# The Helical Face of an SKP1-like Protein as a Binding Site

The target was an SKP1-like protein from Oleaceae, a relative of the adaptor that links F-box proteins to a ubiquitin ligase. The site considered here posed a mixed chemical problem. Much of it was built from helices that present leucine, valine, phenylalanine and other nonpolar side chains, and a binder must cover these with nonpolar surface of its own. Threaded among them were acidic and basic residues, along with loops whose backbone groups could take up hydrogen bonds. A good partner therefore had to be greasy in some places and polar or charged in others, and the difficulty lay in knowing which was which.

The binder was a minibinder of 91 residues, folded as three helices with a short acidic tail. Each candidate carried one or more changes to the current lead, which at first was the starting design, and replaced it only if it was predicted to bind better. No laboratory measurement was made: the structures and the effects on binding alike were computed by a model.

Target sequence: MSSSEERKLILKSSDNEEFVVKESSAVQCLTIKNLVEDRCVSDPIPLVNVDSKILALVIEFMEKHADTTLSNSEKKEFDVEFVKKPFDDLLELILAANYLDFRELMDVLCNTCAKQMENWSVEEVREKFNIQNDYTVEEEKAVRAENPWAFE

Starting design: SLFSFFGEDEEEREEREEKLRAVIAVLKALLLALGKRYAKEILEKIKELREIEDVTEEDVQRAFEFFWRIIFRVREDLEAGLIPEEEEEEQ

In silico complex, binder last:
């Protein structure tokens, strides 16, 4: 049993909390992989767009998916439970996964969101994504009238 | 309908079609929410997505990428509208 001990990285959240992670886990994020290849390891890697709450969740996911002792079935069970979160948290995780270029996390999150979004009304979309309605009543009527196929 | 394909293929096809339909539904809502700056781009994407007959995993992935790109851009534009002078303004 040779040790799987390996180099550790320090990730620093936007609110300045530091997290120690295995390099092998963190390089699942292409953004981190590129930073590691270009940087000295003595400095924390600042993640200016990810707060500590969301970063902790991202790290939980990356450590689980880097764990070579887990079967694919066990990882799938983890994913199912992992995505049972309020949609606001899922959205923040999607933003973080995109920022980090963490493809596996993005794929899992997008699949979950697709199932939820297919049943949303226009009003629900605006609320969930914090989108302001900048149409007047007349403008909205015009768009609907000009593109009836889009609203069937 | 997809009932002409039974077995394993049918479930995978239905899943891909559900995902694409979800993206289209959200893009339609974005069209109403964001028509001023993004309407042409969104309408063109909706037309493109509706014409796909044999939905592949790549089609679904590209549709999600377009959707998230719009969302990220919308959030950036909203923040810029709130603090327009913060950029490189002082000269």
């Amino acid at each position: 049993m040779s040790s799987s001990e390996e180099r550790k990285l320090i990730l620093k959240s936007s609110d300045n909390e530091e997290f120690v992670v295995k390099e092998s886990s963190a390089v699942q994020c292409l953004t981190i992989k590129n930073l590691v290849e270009d940087r000295c390891v003595s400095d924390p890697i600042p993640l200016v767009n990810v707060d500590s709450k969301i970063l902790a969740l991202v790290i939980e996911f990356m450590e689980k998916h880097a764990d070579t002792t887990l079967s694919n079935s066990e990882k799938k069970e983890f994913d199912v439970e992992f995505v049972k979160k309020p949609f606001d948290d899922l959205l923040e995780l999607i933003l973080a996964a995109n920022y980090l270029d963490f493809r596996e996390l993005m794929d899992v999150l997008c699949n979950t969101c697709a199932k939820q979004m297919e049943n949303w009304s226009v009003e629900e979309v605006r609320e969930k994504f914090n989108i302001q309605n900048d149409y007047t009543v007349e403008e909205e009527k015009a768009v609907r009238a000009e593109n009836p196929w889009a609203f069937e | 309908s997809l009932f002409s394909f039974f077995g394993e293929d049918e479930e995978e096809r239905e899943e891909r079609e559900e995902k694409l339909r979800a993206v289209i539904a959200v893009l339609k809502a974005l069209l109403l929410a964001l028509g001023k700056r993004y309407a042409k781009e969104i309408l063109e994407k909706i037309k493109e997505l509706r014409e796909i007959e044999d939905v592949t995993e790549e089609d679904v992935q590209r549709a999600f990428e377009f959707f998230w790109r719009i969302i990220f851009r919308v959030r950036e534009d909203l923040e810029a509208g709130l603090i327009p002078e913060e950029e490189e303004e002082e000269q």

## Helix 1 and its neighbours

The first candidate carried K19T, near the start of the binder's helix 1. With K19T, predicted binding came out about equal to that of the current lead. K19 had rested against the target's N111, whereas the shorter T19 made no lasting contact. The lysine's contact was probably worth little in this setting, and the starting design remained the lead.

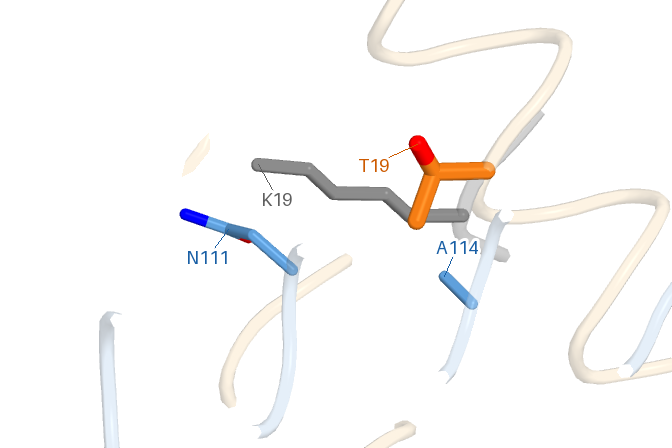
K19T on the binder, with the target's N111 and A114; the old side chain is gray, the new one orange and the target's residues blue. Each close-up shows one of several predicted models, with close polar atoms joined by dashes; only those that persist from model to model count as bonds in the text.

The second candidate combined R21H/L32V/R37D, which was predicted to leave the binder an equally good one. Neither R21 nor H21 held a lasting contact. In helix 1, L32 had lain against the target's V122, E140, R144 and F151; V32 kept all but R144, and its backbone gained a hydrogen bond to R126. At the start of helix 2, D37 placed a negative charge near the target's D134, which would be expected to repel. Small gains and losses may have cancelled, but the changes were not separated. The lead did not change.

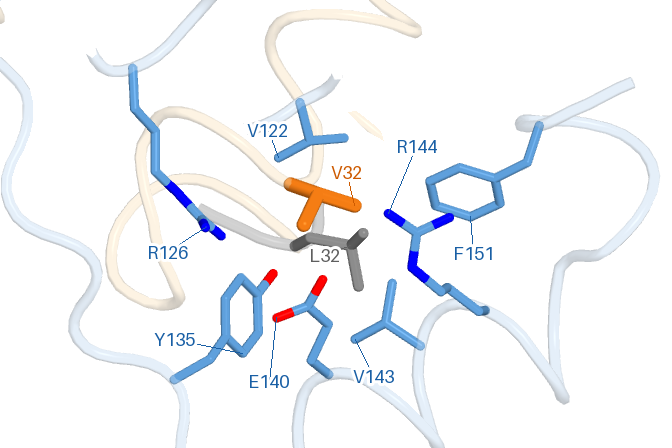
L32V on the binder, with the target's V122, R126, Y135, E140, V143, R144 and F151.

The next candidate joined L34F, at the end of helix 1, to I71Y, in helix 3. For binding to the target, L34F/I71Y was predicted to be inconsequential. L34 had touched the target's I131, and F34 reached F129 as well. I71 had packed against F129, and Y71 did the same. Elsewhere, the salt bridge between the binder's R75 and the target's E92 disappeared, which may have offset the added aromatic contact. The starting design was retained.

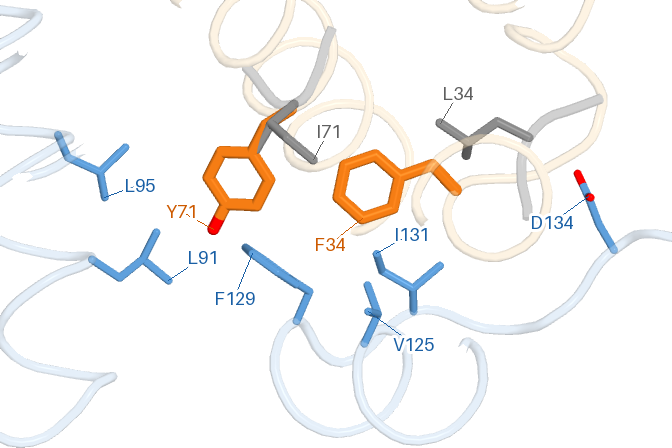
L34F and I71Y on the binder, with the target's L91, L95, V125, F129, I131 and D134.

F64L altered helix 3. Once F64L was made, the binder was expected to grip the target about as tightly as the current lead did. F64 had covered the target's C110 and A114; L64 kept only C110, while the binder's V26 moved into contact with A114. Leucine is smaller than phenylalanine but still nonpolar, which may be why the loss was tolerated. The change was not carried forward.

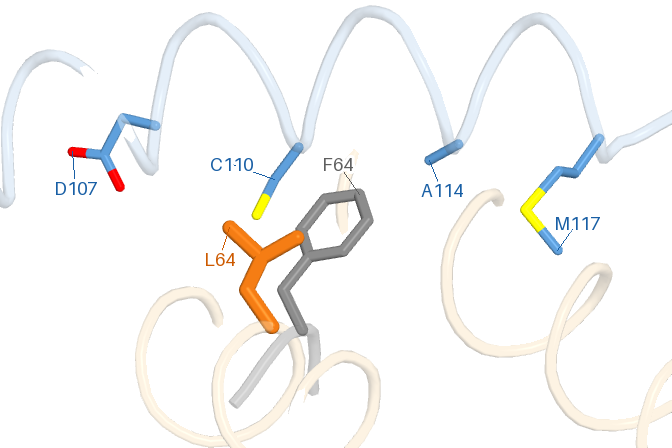
F64L on the binder, with the target's D107, C110, A114 and M117.

A22V enlarged a small side chain in helix 1. Introducing A22V into the binder raised its predicted affinity for the target. A22 had touched only the target's A114, whereas V22 also met K115 and E118. The added nonpolar bulk probably filled space that alanine had left open. K19 lost its contact with N111 here too, without spoiling the gain. A22V became part of the current lead.

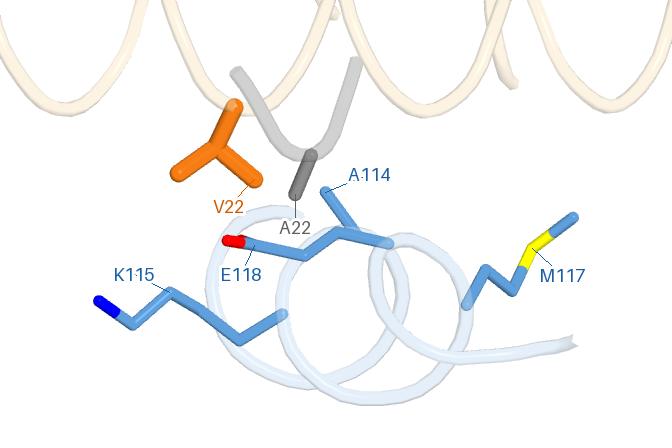
A22V on the binder, with the target's A114, K115, M117 and E118.

## The C-terminal loop and the polar edge

E86K reversed a charge in the loop after helix 3. With E86K, predicted binding came out far stronger than for the current lead. E86 had made no lasting contact. K86 lay against the target's R126, N130, I131 and Q132, formed a salt bridge with E127, and shared a backbone-to-backbone hydrogen bond with N130. Its neighbour P84 also gained contacts with Q132. The likeliest reason is charge: a lysine can pair with the acidic E127, which a glutamate would repel. The new lead carried A22V and E86K.

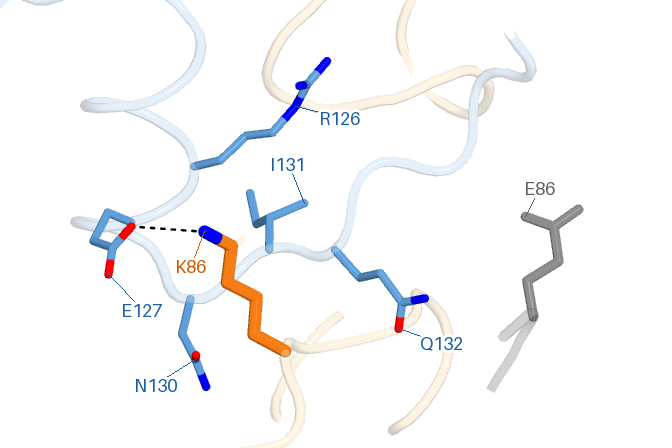
E86K, with the old binder laid onto the new pose and the target's R126, E127, N130, I131 and Q132 shown.

The following candidate made three changes, R21K/A33L/R50W. It was predicted to leave the protein a far weaker binder. In the lead, R21 had no lasting contact; A33, in helix 1, packed against the target's V122 and V125 while its backbone bonded to R126; and R50, in helix 2, lay against W149. The model could not place the altered binder with confidence, so the new contacts cannot be read. The larger L33 may have crowded a tight spot, but nothing here isolates it from the other two changes. The lead stood.

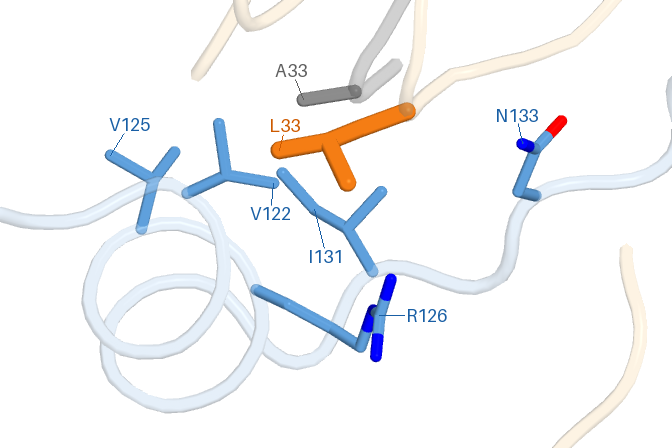
A33L on the binder, with the target's V122, V125, R126, I131 and N133.

## The centre of helix 3 and the end of helix 1

Q61N/F67Y changed two positions in helix 3. For binding to the target, Q61N/F67Y was predicted to be beneficial. Residue 61 stayed at the margin, with only slight contact to the target's R103 and, as asparagine, D107. F67 had packed against C113, A114 and M117. Y67 kept all three, and its side chain added hydrogen bonds to the backbone of C113 and A114. Tyrosine's polar group on an aromatic ring offers a plausible reason, although the two changes were not tested apart. Both entered the lead.

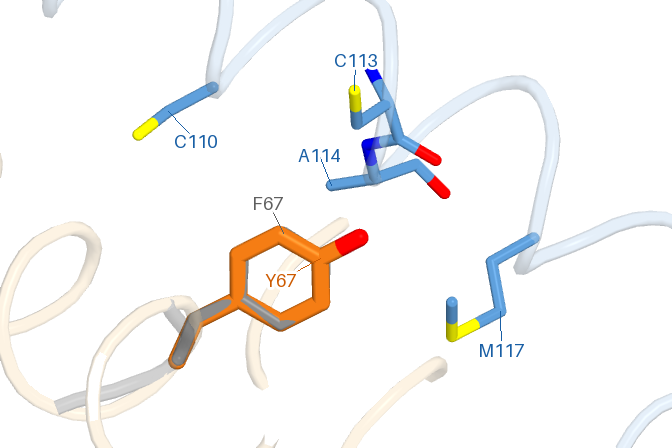
F67Y on the binder, with the target's C110, C113, A114 and M117.

A29T/L30M/L34F then altered helix 1 at three places. Once A29T/L30M/L34F was made, the binder was expected to grip the target more tightly than the current lead did. T29 packed against the target's V122, which A29 had only grazed. M30 kept L30's contact with M117. F34 lay against V125, F129 and I131, where L34 had made only slight contact. The broader nonpolar surface of F34 may have helped, but L34F had brought no gain alongside I71Y, and the credit cannot be divided. All three changes were kept.

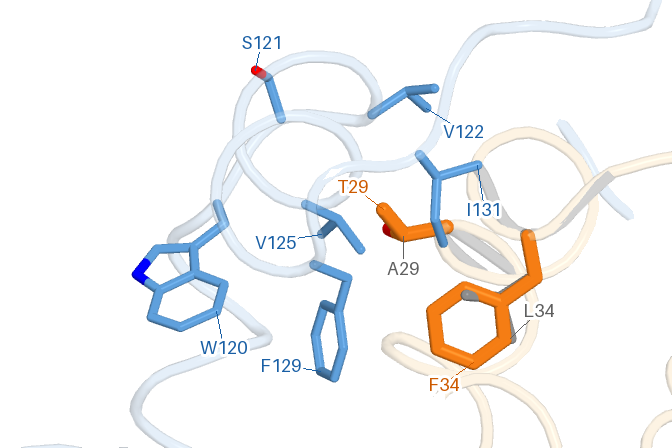
L34F and A29T on the binder, with the target's W120, S121, V122, V125, F129 and I131.

## Helix 2 and the rim of the site

The next candidate was K28L/A39I/E85D. Introducing K28L/A39I/E85D into the binder kept its predicted affinity for the target. In helix 1, K28 had touched A150, and L28 added F151. In helix 2, I39 packed against Y135, which A39 had barely met. In the loop, however, D85 lost the hydrogen bond that E85 had made to N130. The extra nonpolar contact may have been balanced by that lost bond. The lead was unchanged.

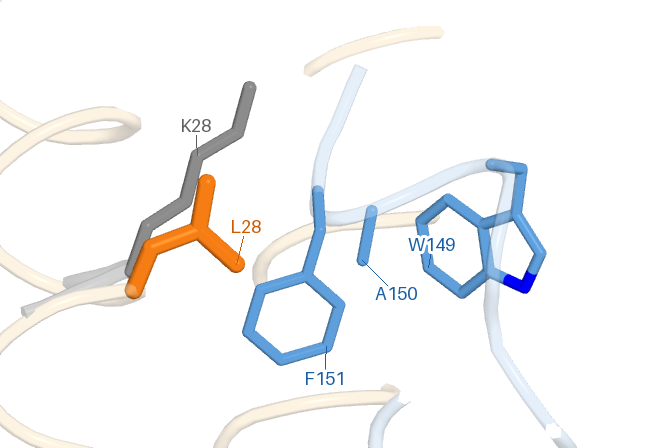
K28L on the binder, with the target's W149, A150 and F151.

K36Y/F64Y paired a change at the start of helix 2 with one in helix 3. With K36Y/F64Y, predicted binding came out about equal to that of the current lead. K36 had formed a salt bridge with the target's E139 and hydrogen bonds with D134. Y36 gave these up, packing instead against Y135, E139 and V143. Y64 kept F64's contacts with D107, C110 and N111 and added a hydrogen bond to N111. Polar losses at one position may have met gains at the other. Neither change was adopted.

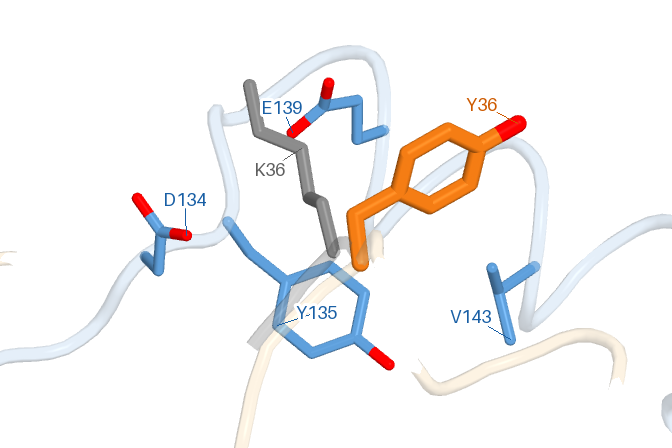
K36Y on the binder, with the target's D134, Y135, E139 and V143.

L43A shortened a nonpolar side chain in helix 2. The change was predicted to leave the binder an equally good one. L43 had packed against the target's N147 and W149; A43 kept N147 alone. The binder's R50 gained a hydrogen bond to the backbone of W149, which may have compensated. L43 stayed in the lead.

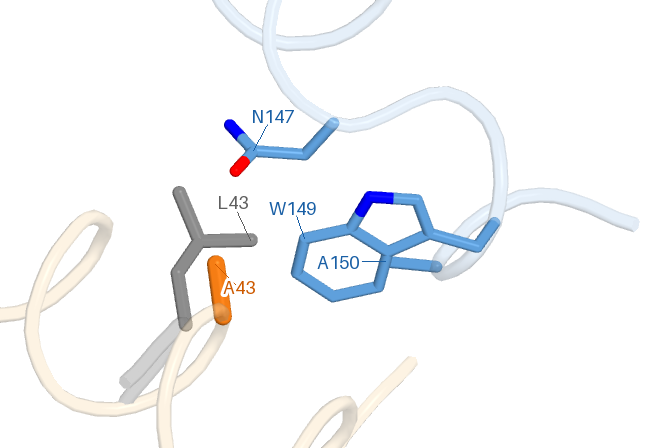
L43A on the binder, with the target's N147, W149 and A150.

## Helix 3 and the W149 edge

I71R replaced a nonpolar residue of helix 3 with a charged one. For binding to the target, I71R was predicted to be severely harmful. I71 had packed against L91 and F129, and R71 kept only F129. Y67 also lost its contacts with C113. A positive charge was probably poorly suited to this nonpolar patch, whereas the earlier I71Y, made together with L34F, had been tolerated. The lead kept I71.

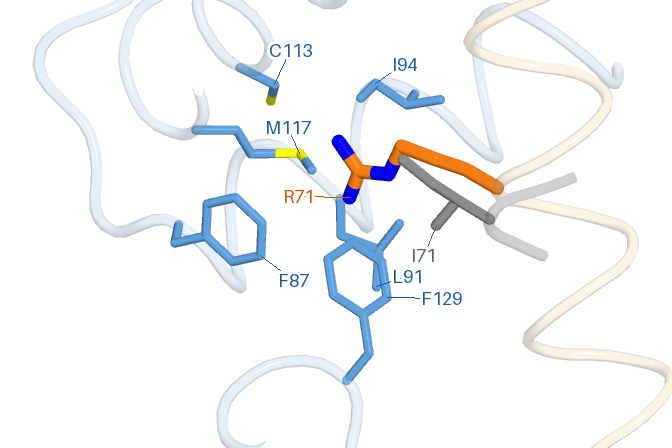
I71R on the binder, with the target's F87, L91, I94, C113, M117 and F129.

R50Q removed a charge from helix 2. Once R50Q was made, the binder was expected to grip the target about as tightly as the current lead did. R50 had lain against W149, which Q50 only grazed. That contact apparently contributed little, and R50 was retained.

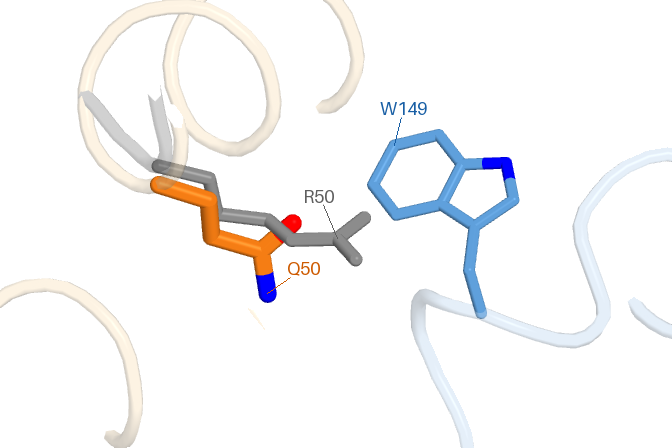
R50Q on the binder, with the target's W149.

L43I/Y67R/F72M changed one residue of helix 2 and two of helix 3. Introducing L43I/Y67R/F72M into the binder sharply lowered its predicted affinity for the target. I43 preserved the contacts with N147 and W149. R67 lost the hydrogen bonds to C113 and A114 and touched only A114, while M72 exchanged L91, I94 and L95 for N98. The loss of aromatic contact in helix 3 is a likely cause, though the shares of Y67R and F72M remain unknown. The lead was left as it was.

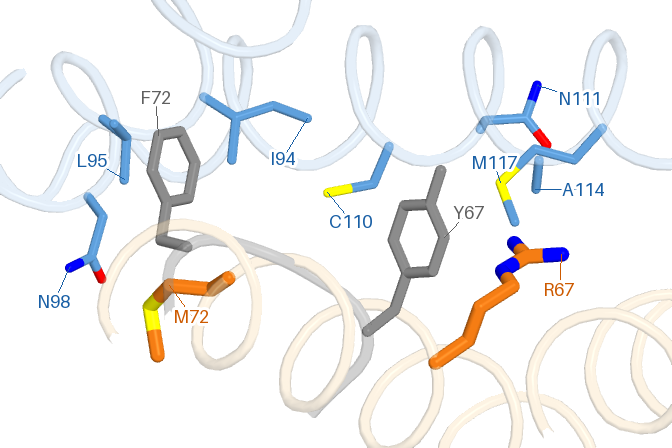
Y67R and F72M on the binder, with the target's I94, L95, N98, C110, N111, A114 and M117.

The best design overall was thus the lead carrying A22V, E86K, Q61N/F67Y and A29T/L30M/L34F, predicted to bind far more strongly than the starting design.

Final design: SLFSFFGEDEEEREEREEKLRVVIAVLKTMLLAFGKRYAKEILEKIKELREIEDVTEEDVNRAFEFYWRIIFRVREDLEAGLIPEKEEEEQ

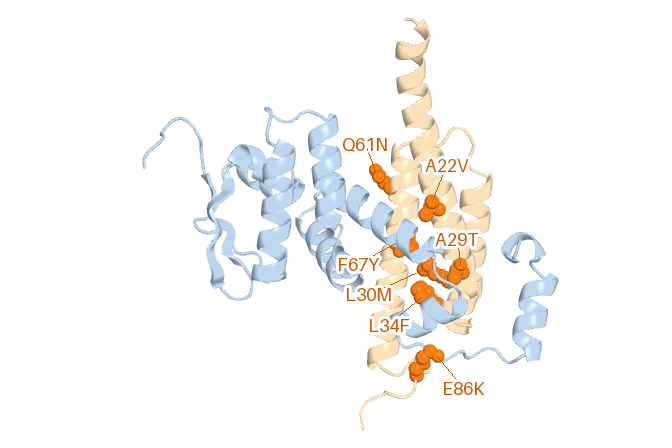
The whole final complex, with the target pale blue, the binder pale orange and the side chains that differ from the start as orange spheres.

## What this site wants from a binder

The predictions favored a nonpolar core with a few well-placed polar groups. The clearest single lessons came from positions 22, 86 and 71 of the binder. Position 22 favored valine over alanine, beside the target's A114, K115 and E118. Position 86 favored a positive charge, near the acidic E127. Position 71 called for a nonpolar or aromatic side chain against L91 and F129, and arginine there was to be avoided.

Other lessons are less certain because changes came together. Tyrosine at position 67 appeared to suit the C113 to M117 stretch, combining an aromatic ring with hydrogen bonds to the backbone, and phenylalanine at 72 covered L91, I94 and L95. Replacing both, along with L43, was predicted to be costly. Phenylalanine at 34 was compatible with V125, F129 and I131, but its own benefit was not isolated. Bulk at 33 deserves caution for the same reason.

Several positions were more forgiving. The contacts of K19, L43 and R50 could each be reduced with little predicted effect, and position 64 accepted leucine, or tyrosine alongside K36Y. Contact alone was therefore a poor guide: the predictions favored spending effort on matching charge at the loop and preserving the nonpolar surface of helix 3 before refining the rim.